User: The target is an HTH cro/C1-type domain-containing protein.

Target sequence: MTQQDGELDSLVRRRIRALRVAQGWSLEELATRARLSPSSLSRIENGRRRLALDQLVTLARALDTSLDQLVETDTDDVIANPMIDGAHGLMRWPIKADPGVTVMRQRMTNPPPDNPARMRAHPGREWLVVLSGTAILLLGNRRLRVETNQAAEFPTMLPHAIGAEGGPCEVLGIFDRDARRGHPADKGIAVK

Starting binder sequence: MTPEEKLEALMDRLEEIADNEDFDEEAVFEVISEVLTVSDAADEEELIALIDEVYQFVDDNEDHPRYDAFWTFEIIFNFHNGVA

Co-folded model of the target and the binder:
Amino acid sequence: MTQQDGELDSLVRRRIRALRVAQGWSLEELATRARLSPSSLSRIENGRRRLALDQLVTLARALDTSLDQLVETDTDDVIANPMIDGAHGLMRWPIKADPGVTVMRQRMTNPPPDNPARMRAHPGREWLVVLSGTAILLLGNRRLRVETNQAAEFPTMLPHAIGAEGGPCEVLGIFDRDARRGHPADKGIAVK
Amino acid sequence: MTPEEKLEALMDRLEEIADNEDFDEEAVFEVISEVLTVSDAADEEELIALIDEVYQFVDDNEDHPRYDAFWTFEIIFNFHNGVA
Repeated sequence: MTQQDGELDSLVRRRIRALRVAQGWSLEELATRARLSPSSLSRIENGRRRLALDQLVTLARALDTSLDQLVETDTDDVIANPMIDGAHGLMRWPIKADPGVTVMRQRMTNPPPDNPARMRAHPGREWLVVLSGTAILLLGNRRLRVETNQAAEFPTMLPHAIGAEGGPCEVLGIFDRDARRGHPADKGIAVK
Repeated sequence: MTPEEKLEALMDRLEEIADNEDFDEEAVFEVISEVLTVSDAADEEELIALIDEVYQFVDDNEDHPRYDAFWTFEIIFNFHNGVA
């Protein structure tokens, strides 16, 4: 038996207890849902009883989580290195836990487009922070100035566009495709 | 190589990447960087056509197991060109 096997086993048991407590449930409440006695569940949580795979699946369902989330180990490498395109002032960081989330930093030098055909809508939500300079956010019918250290948050199903005002600006953006399901008709579609 | 020929080659590279379910995201990012350079040189009509082409590629791959990489490509491209 390896040290890693004992560490995963302990982690899973701690997560089961933590999720139960977070739900506000007693041992009795979870045990009933998982078809276990309260004493058996207590021993499972404390590591004094073997946790069978079928019990783990049942516990995951009762706790409204997944087997993958219960057994997922924390990575030792919590630091992400960006992919960089220096010519465009672009940095892109992967988000390991949720690949539907994009984090990037980008330098903008051009004003926002004045052509409605360049405004897009797509599913999700966007957060952006202006790190330097000033950005202009076009959002529906609104023209919004976002200055250094200000942030904007908006659902991306609203038609939107962005650009710099009065010189280059640097923006840190976070895009979450799955934060809200939207209508496909607004996926940044060509107006034809 | 003309800008139009360069773009066609870049989109062909994306299609080639998309034929594979197990690719390194860095390969897509390299194409992103070159497509941004092409878009920098585009006039308005060319840019609108490129926006449509990028959208169509990403839409055609919405069921791909690695769709997240292509969606990210589109987000970066659009944001660079002011269509965030």

Model: All structures and binding effects here are computed estimates, untested by experiment.

User: What does I48S do in binder helix 3, where isoleucine grazes target N115 and R118?

Model: Predicted binding is about the same, so the starting design remains the parent, the base for the next variant. Serine grazes target R118. Binder E44 and D52 lose their salt bridges, suggesting that neither bridge is essential.

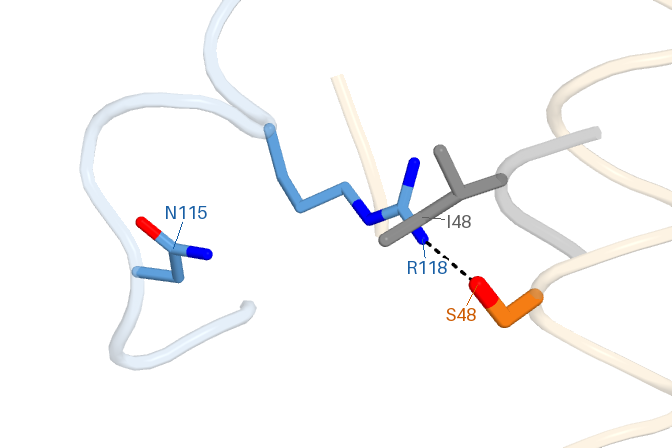
I48S beside target N115 and R118, with the old side chain gray, the new one orange and target residues blue. Here and below, any dashes link polar atoms that lie close in one sampled model; the text follows the consensus of the predictions, so the two can differ.

User: What about L36M+D52A+G82S? L36 rests against target H88, D52 pairs with target R120, and G82 forms a backbone hydrogen bond with target I162.

Model: The modelled interface deteriorates sharply, and the parent stays. No reliable pose emerges. Position 82 may need glycine's small size and flexibility, but its effect is not isolated.

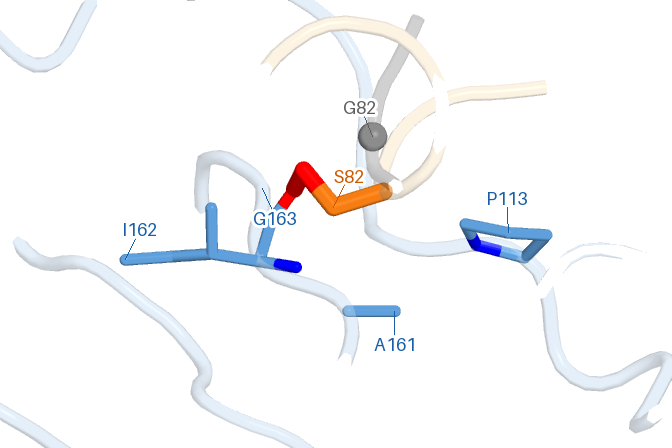
G82S near target A161, I162 and G163.

User: And I32F+D40S in helix 2? I32 brushes target L90, while D40 hydrogen-bonds to target H88.

Model: Expected affinity hardly changes, and neither replacement is kept. Neither new residue holds a target contact, but binder T37 gains a hydrogen bond to target H88, possibly compensating.

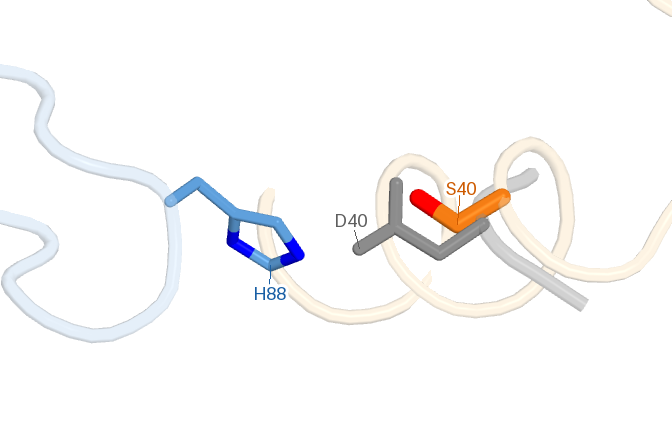
D40S beside target H88.

User: Y55 in helix 3 only skims target G188. How does Y55Q fare?

Model: The modelled interaction gets stronger, making this variant the parent. Glutamine hydrogen-bonds to target R120. Its flexible amide probably reaches the arginine more readily than the rigid tyrosine ring can.

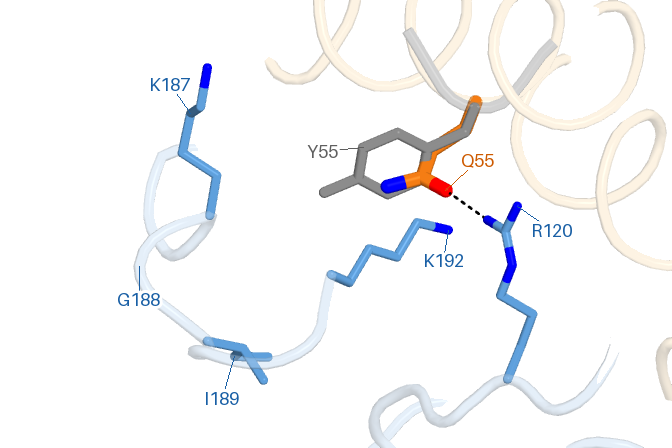
Y55Q with target R120 and G188.

User: In helix 4, H80 lies against target H88. What happens with H80Y?

Model: This replacement is expected to enhance affinity and is carried forward. Tyrosine still meets target H88, while binder W71 gains packing against target V101 and T102. The larger ring may seat the helix better.

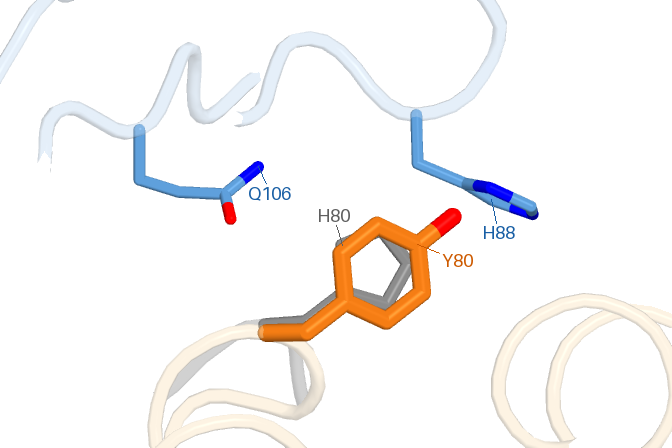
H80Y near target H88 and Q106.

User: What about E26D+F29Q+E44R? E26 grazes target M83, F29 covers target M83, I84, D85, L90 and R92, and E44 bonds with target N115 and R118.

Model: Predicted binding is much weaker, so the parent stands. The binder's placement becomes uncertain. Losing hydrophobic bulk at 29 or bringing a positive charge toward target R118 could each contribute.

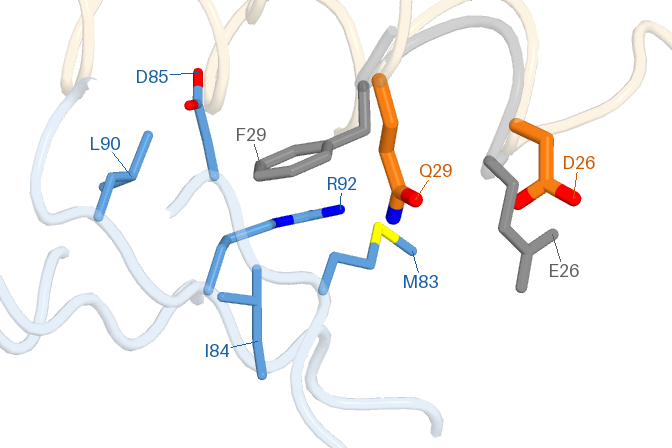
F29Q+E26D superimposed on the parent's pose, with target M83, I84, D85, L90 and R92.

User: How does D40T+E44F compare? D40 hydrogen-bonds to target H88, while E44 hydrogen-bonds to target N115 and pairs with target R118.

Model: The modelled interaction gets far weaker, and the variant is dropped. There is no dependable pose to inspect. Earlier variants lose these contacts harmlessly, so the new side chains may be at fault, perhaps the bulky phenylalanine among polar neighbours.

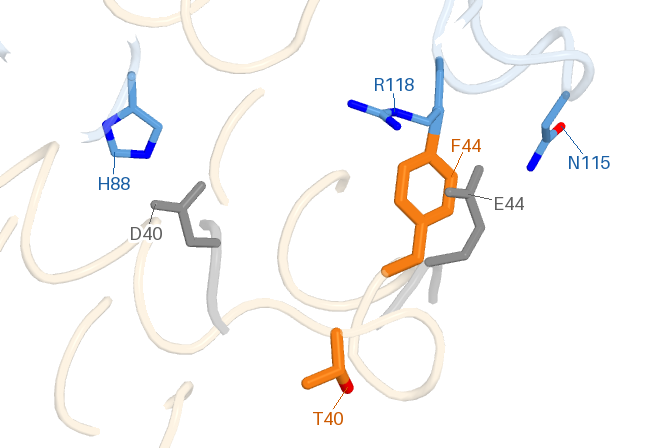
D40T+E44F with target H88, N115 and R118.

User: N20 sits in a binder loop without a lasting target contact. Does N20D matter?

Model: Predicted binding is essentially unchanged, as is the parent. Aspartate also makes no lasting contact, so its charge probably has little to act on.

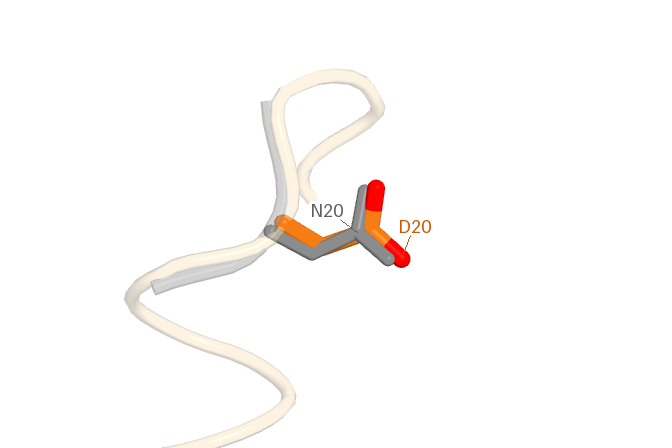
N20D, with no target residue close enough to show.

User: What about E25F+S33D? E25 forms a salt bridge with target R92, and S33 hydrogen-bonds to target D85.

Model: The pair is expected to reduce affinity greatly and is discarded. F25 rests on target M83. D33 hydrogen-bonds to target H88 but lies near the negative target D85, and binder F29 loses much of its packing. Charge repulsion is a plausible cause, though the replacements are not separated.

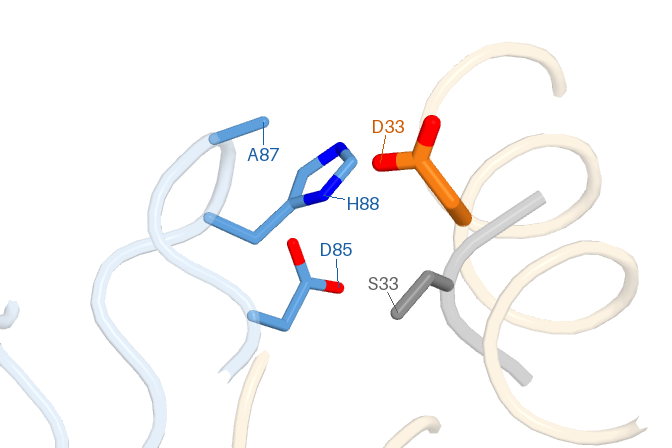
S33D near target D85, A87 and H88.

User: I75 in helix 4 leans on target F175. What does I75V do?

Model: The modelled interaction holds about steady, and the parent keeps isoleucine. Valine still reaches target F175, so a slightly smaller hydrophobic side chain appears sufficient.

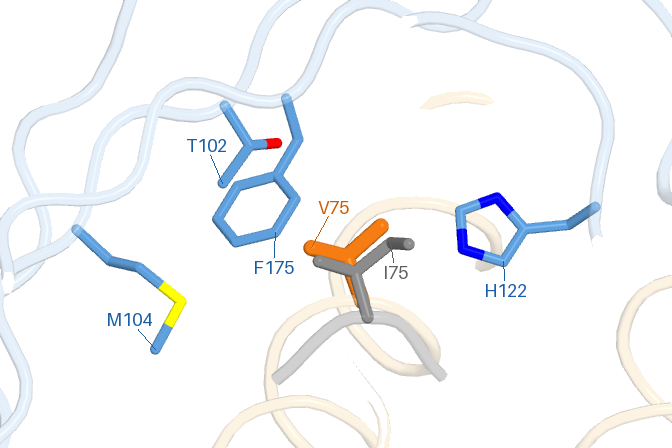
I75V among target T102, M104, H122 and F175.

User: And Y80L, replacing the tyrosine against target H88?

Model: The modelled interface deteriorates greatly, so Y80 stays. Leucine contacts target L90 and Q106 instead, and binder T37, W71 and F79 each lose contacts. Since histidine and tyrosine both do better, an aromatic ring against target H88 may help position the binder.

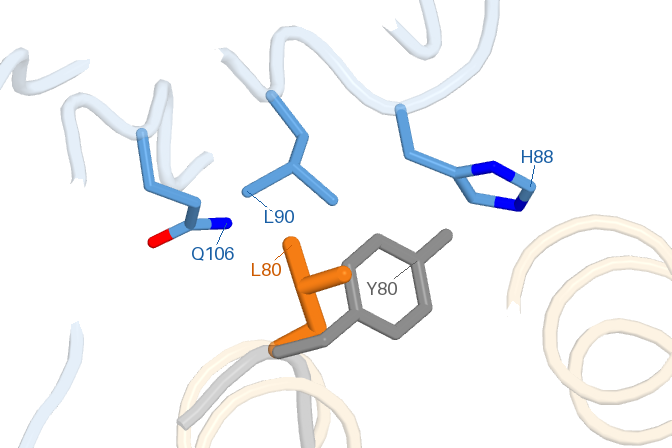
Y80L with target H88, L90 and Q106.

User: What about T72D+N78L in helix 4? T72 touches target R92, and N78 has no stable target partner.

Model: The modelled interface improves, and this becomes the parent. D72 forms a salt bridge with target R92, L78 settles against target H122, and binder D68 gains a salt bridge to target R177. Charge pairing and added packing may both help, but their shares are unknown.

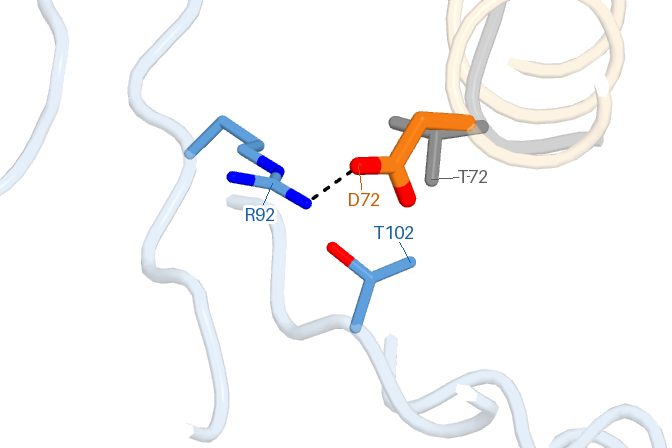
T72D beside target R92 and T102.

User: Neither E4 in helix 1 nor V54 in helix 3 consistently touches the target. How does E4L+V54M do?

Model: Expected affinity stays about level, and the pair is not retained. Neither new side chain engages the target, which probably explains the indifference.

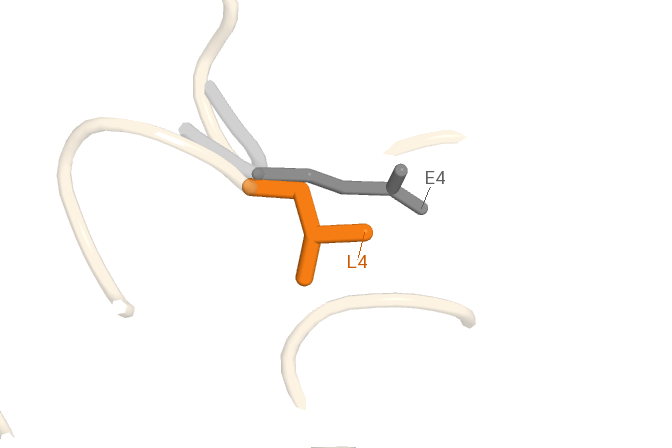
E4L, with no target residue within drawing range.

User: And S33A+F79Y? S33 hydrogen-bonds to target D85, while F79 in helix 4 nestles among target M104, Q106, M108, L128, V171 and F175.

Model: Predicted binding is weaker, so the parent stays. Alanine cannot make serine's hydrogen bond. Y79 gains target I162 but loses target L128 and V171. The missing bond, a hydroxyl in a largely hydrophobic pocket, or both could be responsible.

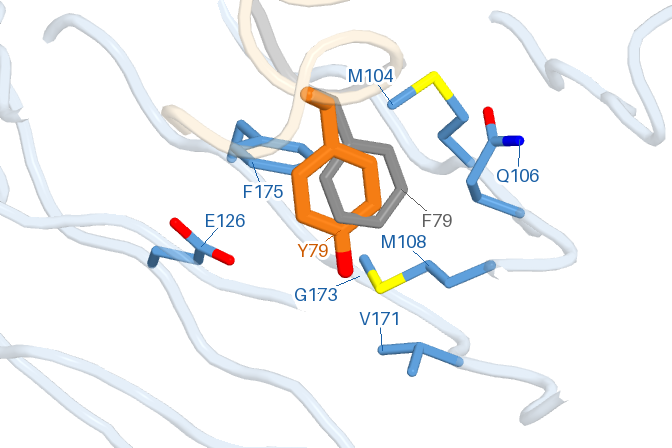
F79Y among target M104, Q106, M108, V171 and F175.

User: What about E25R+F29M+I75M? E25 now touches target M83, F29 covers target M83, I84, D85 and L90, and I75 meets target M104, H122 and F175.

Model: Predicted binding is stronger, and all three enter the parent. R25 and M29 rest on target M83, and M75 on target H122 and F175. Binder D72 adds packing against target R92, while binder F79 trades target M108 and L128 for L90 and R105. Flexible methionines may let the helices settle differently, but the contacts do not clearly explain the gain.

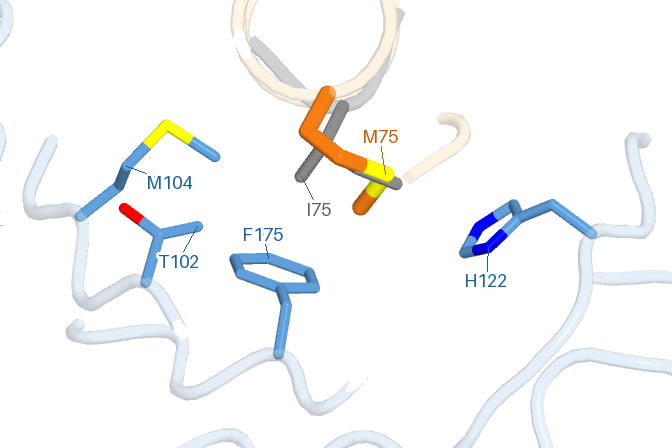
I75M among target T102, M104, H122 and F175.

User: How does D68N+F79G fare? D68 touches target P99 and pairs with target R177, while F79 fills the site around target L90, M104, V171 and F175.

Model: The modelled interaction gets much weaker, and the variant is set aside. N68 makes a hydrogen bond to target R177 in place of the salt bridge, and G79 merely brushes target Q106. Emptying the hydrophobic pocket is the likeliest cause, though the lost charge and glycine's tendency to loosen helices may contribute.

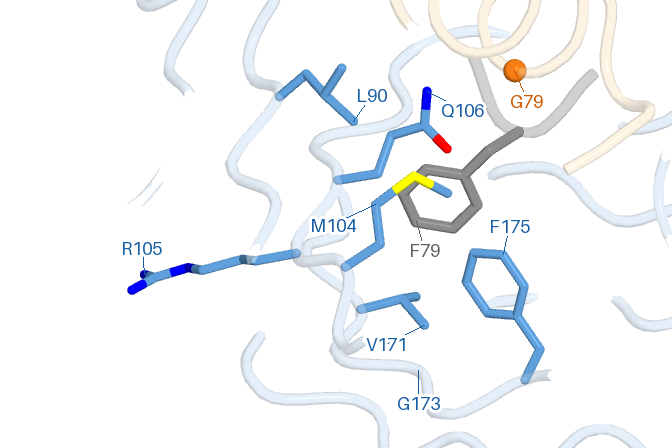
F79G with target L90, M104, Q106, V171 and F175.

User: D72 lies against target R92 in a salt bridge. What does D72N do?

Model: Predicted binding barely moves, and D72 stays. Asparagine keeps the packing and hydrogen-bonds to target R92, suggesting that a neutral polar partner is enough.

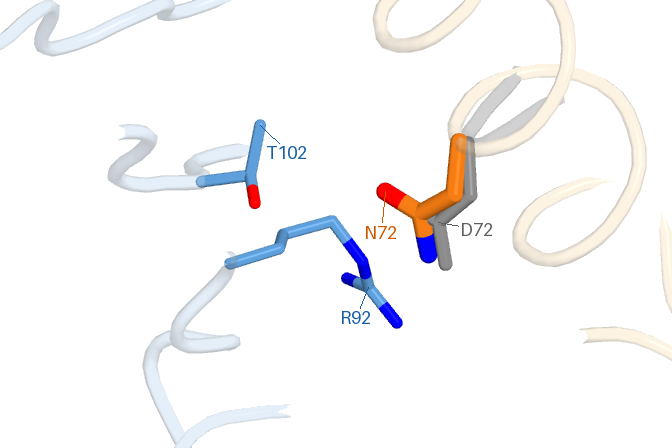
D72N beside target R92 and T102.

User: And L47W+G82V? L47 in helix 3 touches target R118, and G82 bonds backbone to backbone with target I162.

Model: This variant is expected to reduce affinity sharply and is not kept. Its pose is unresolved. Both variants that replace G82 behave this way, suggesting little room for a side chain there, although the large tryptophan could also interfere.

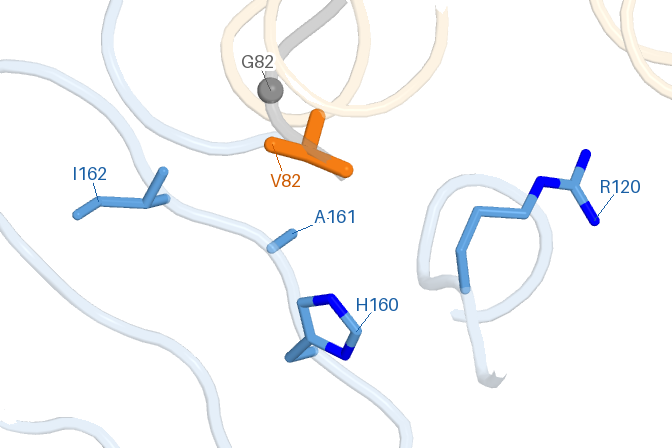
G82V near target R120, H160, A161 and I162.

User: Which design is best overall?

Model: The best carries E25R+F29M+Y55Q+T72D+I75M+N78L+H80Y. Its interface is confidently modelled, and its predicted binding is far stronger than the starting design's.

Its sequence is: MTPEEKLEALMDRLEEIADNEDFDREAVMEVISEVLTVSDAADEEELIALIDEVQQFVDDNEDHPRYDAFWDFEMIFLFYNGVA

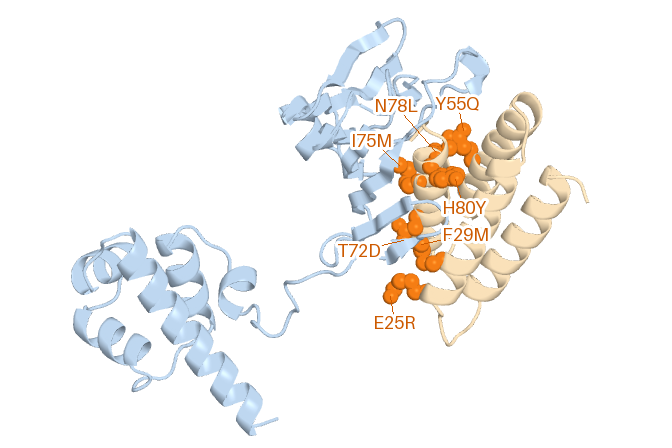
The final complex, with the target pale blue, the binder pale orange and side chains that differ from the start as orange spheres.

User: What does this target want from a binder?

Model: The predictions favor a hydrophobic face on binder helix 4, where W71, M75, I76 and F79 cover the target's strands around M104 and F175, with binder L78 against target H122. Position 75 accepts several hydrophobic side chains. Position 80 does best with tyrosine against target H88, and phenylalanine looks safest at 79.

Around that core, they favor acidic or polar partners for the target's arginines: Q55 for target R120, aspartate or asparagine at 72 for target R92, and probably D68 for target R177 and E44 for target R118. Not every salt bridge is needed. On binder helix 2, R25 and M29 cover target M83, while S33 and T37 hydrogen-bond to target D85 and H88. In the binder's tail, G82 pairs with the backbone of target I162.

The predictions argue directly against leucine at binder position 80. With less certainty, because those replacements come in combinations, they also disfavor glutamine at 29, aspartate or alanine at 33, arginine or phenylalanine at 44, glycine or tyrosine at 79, and adding a side chain at 82.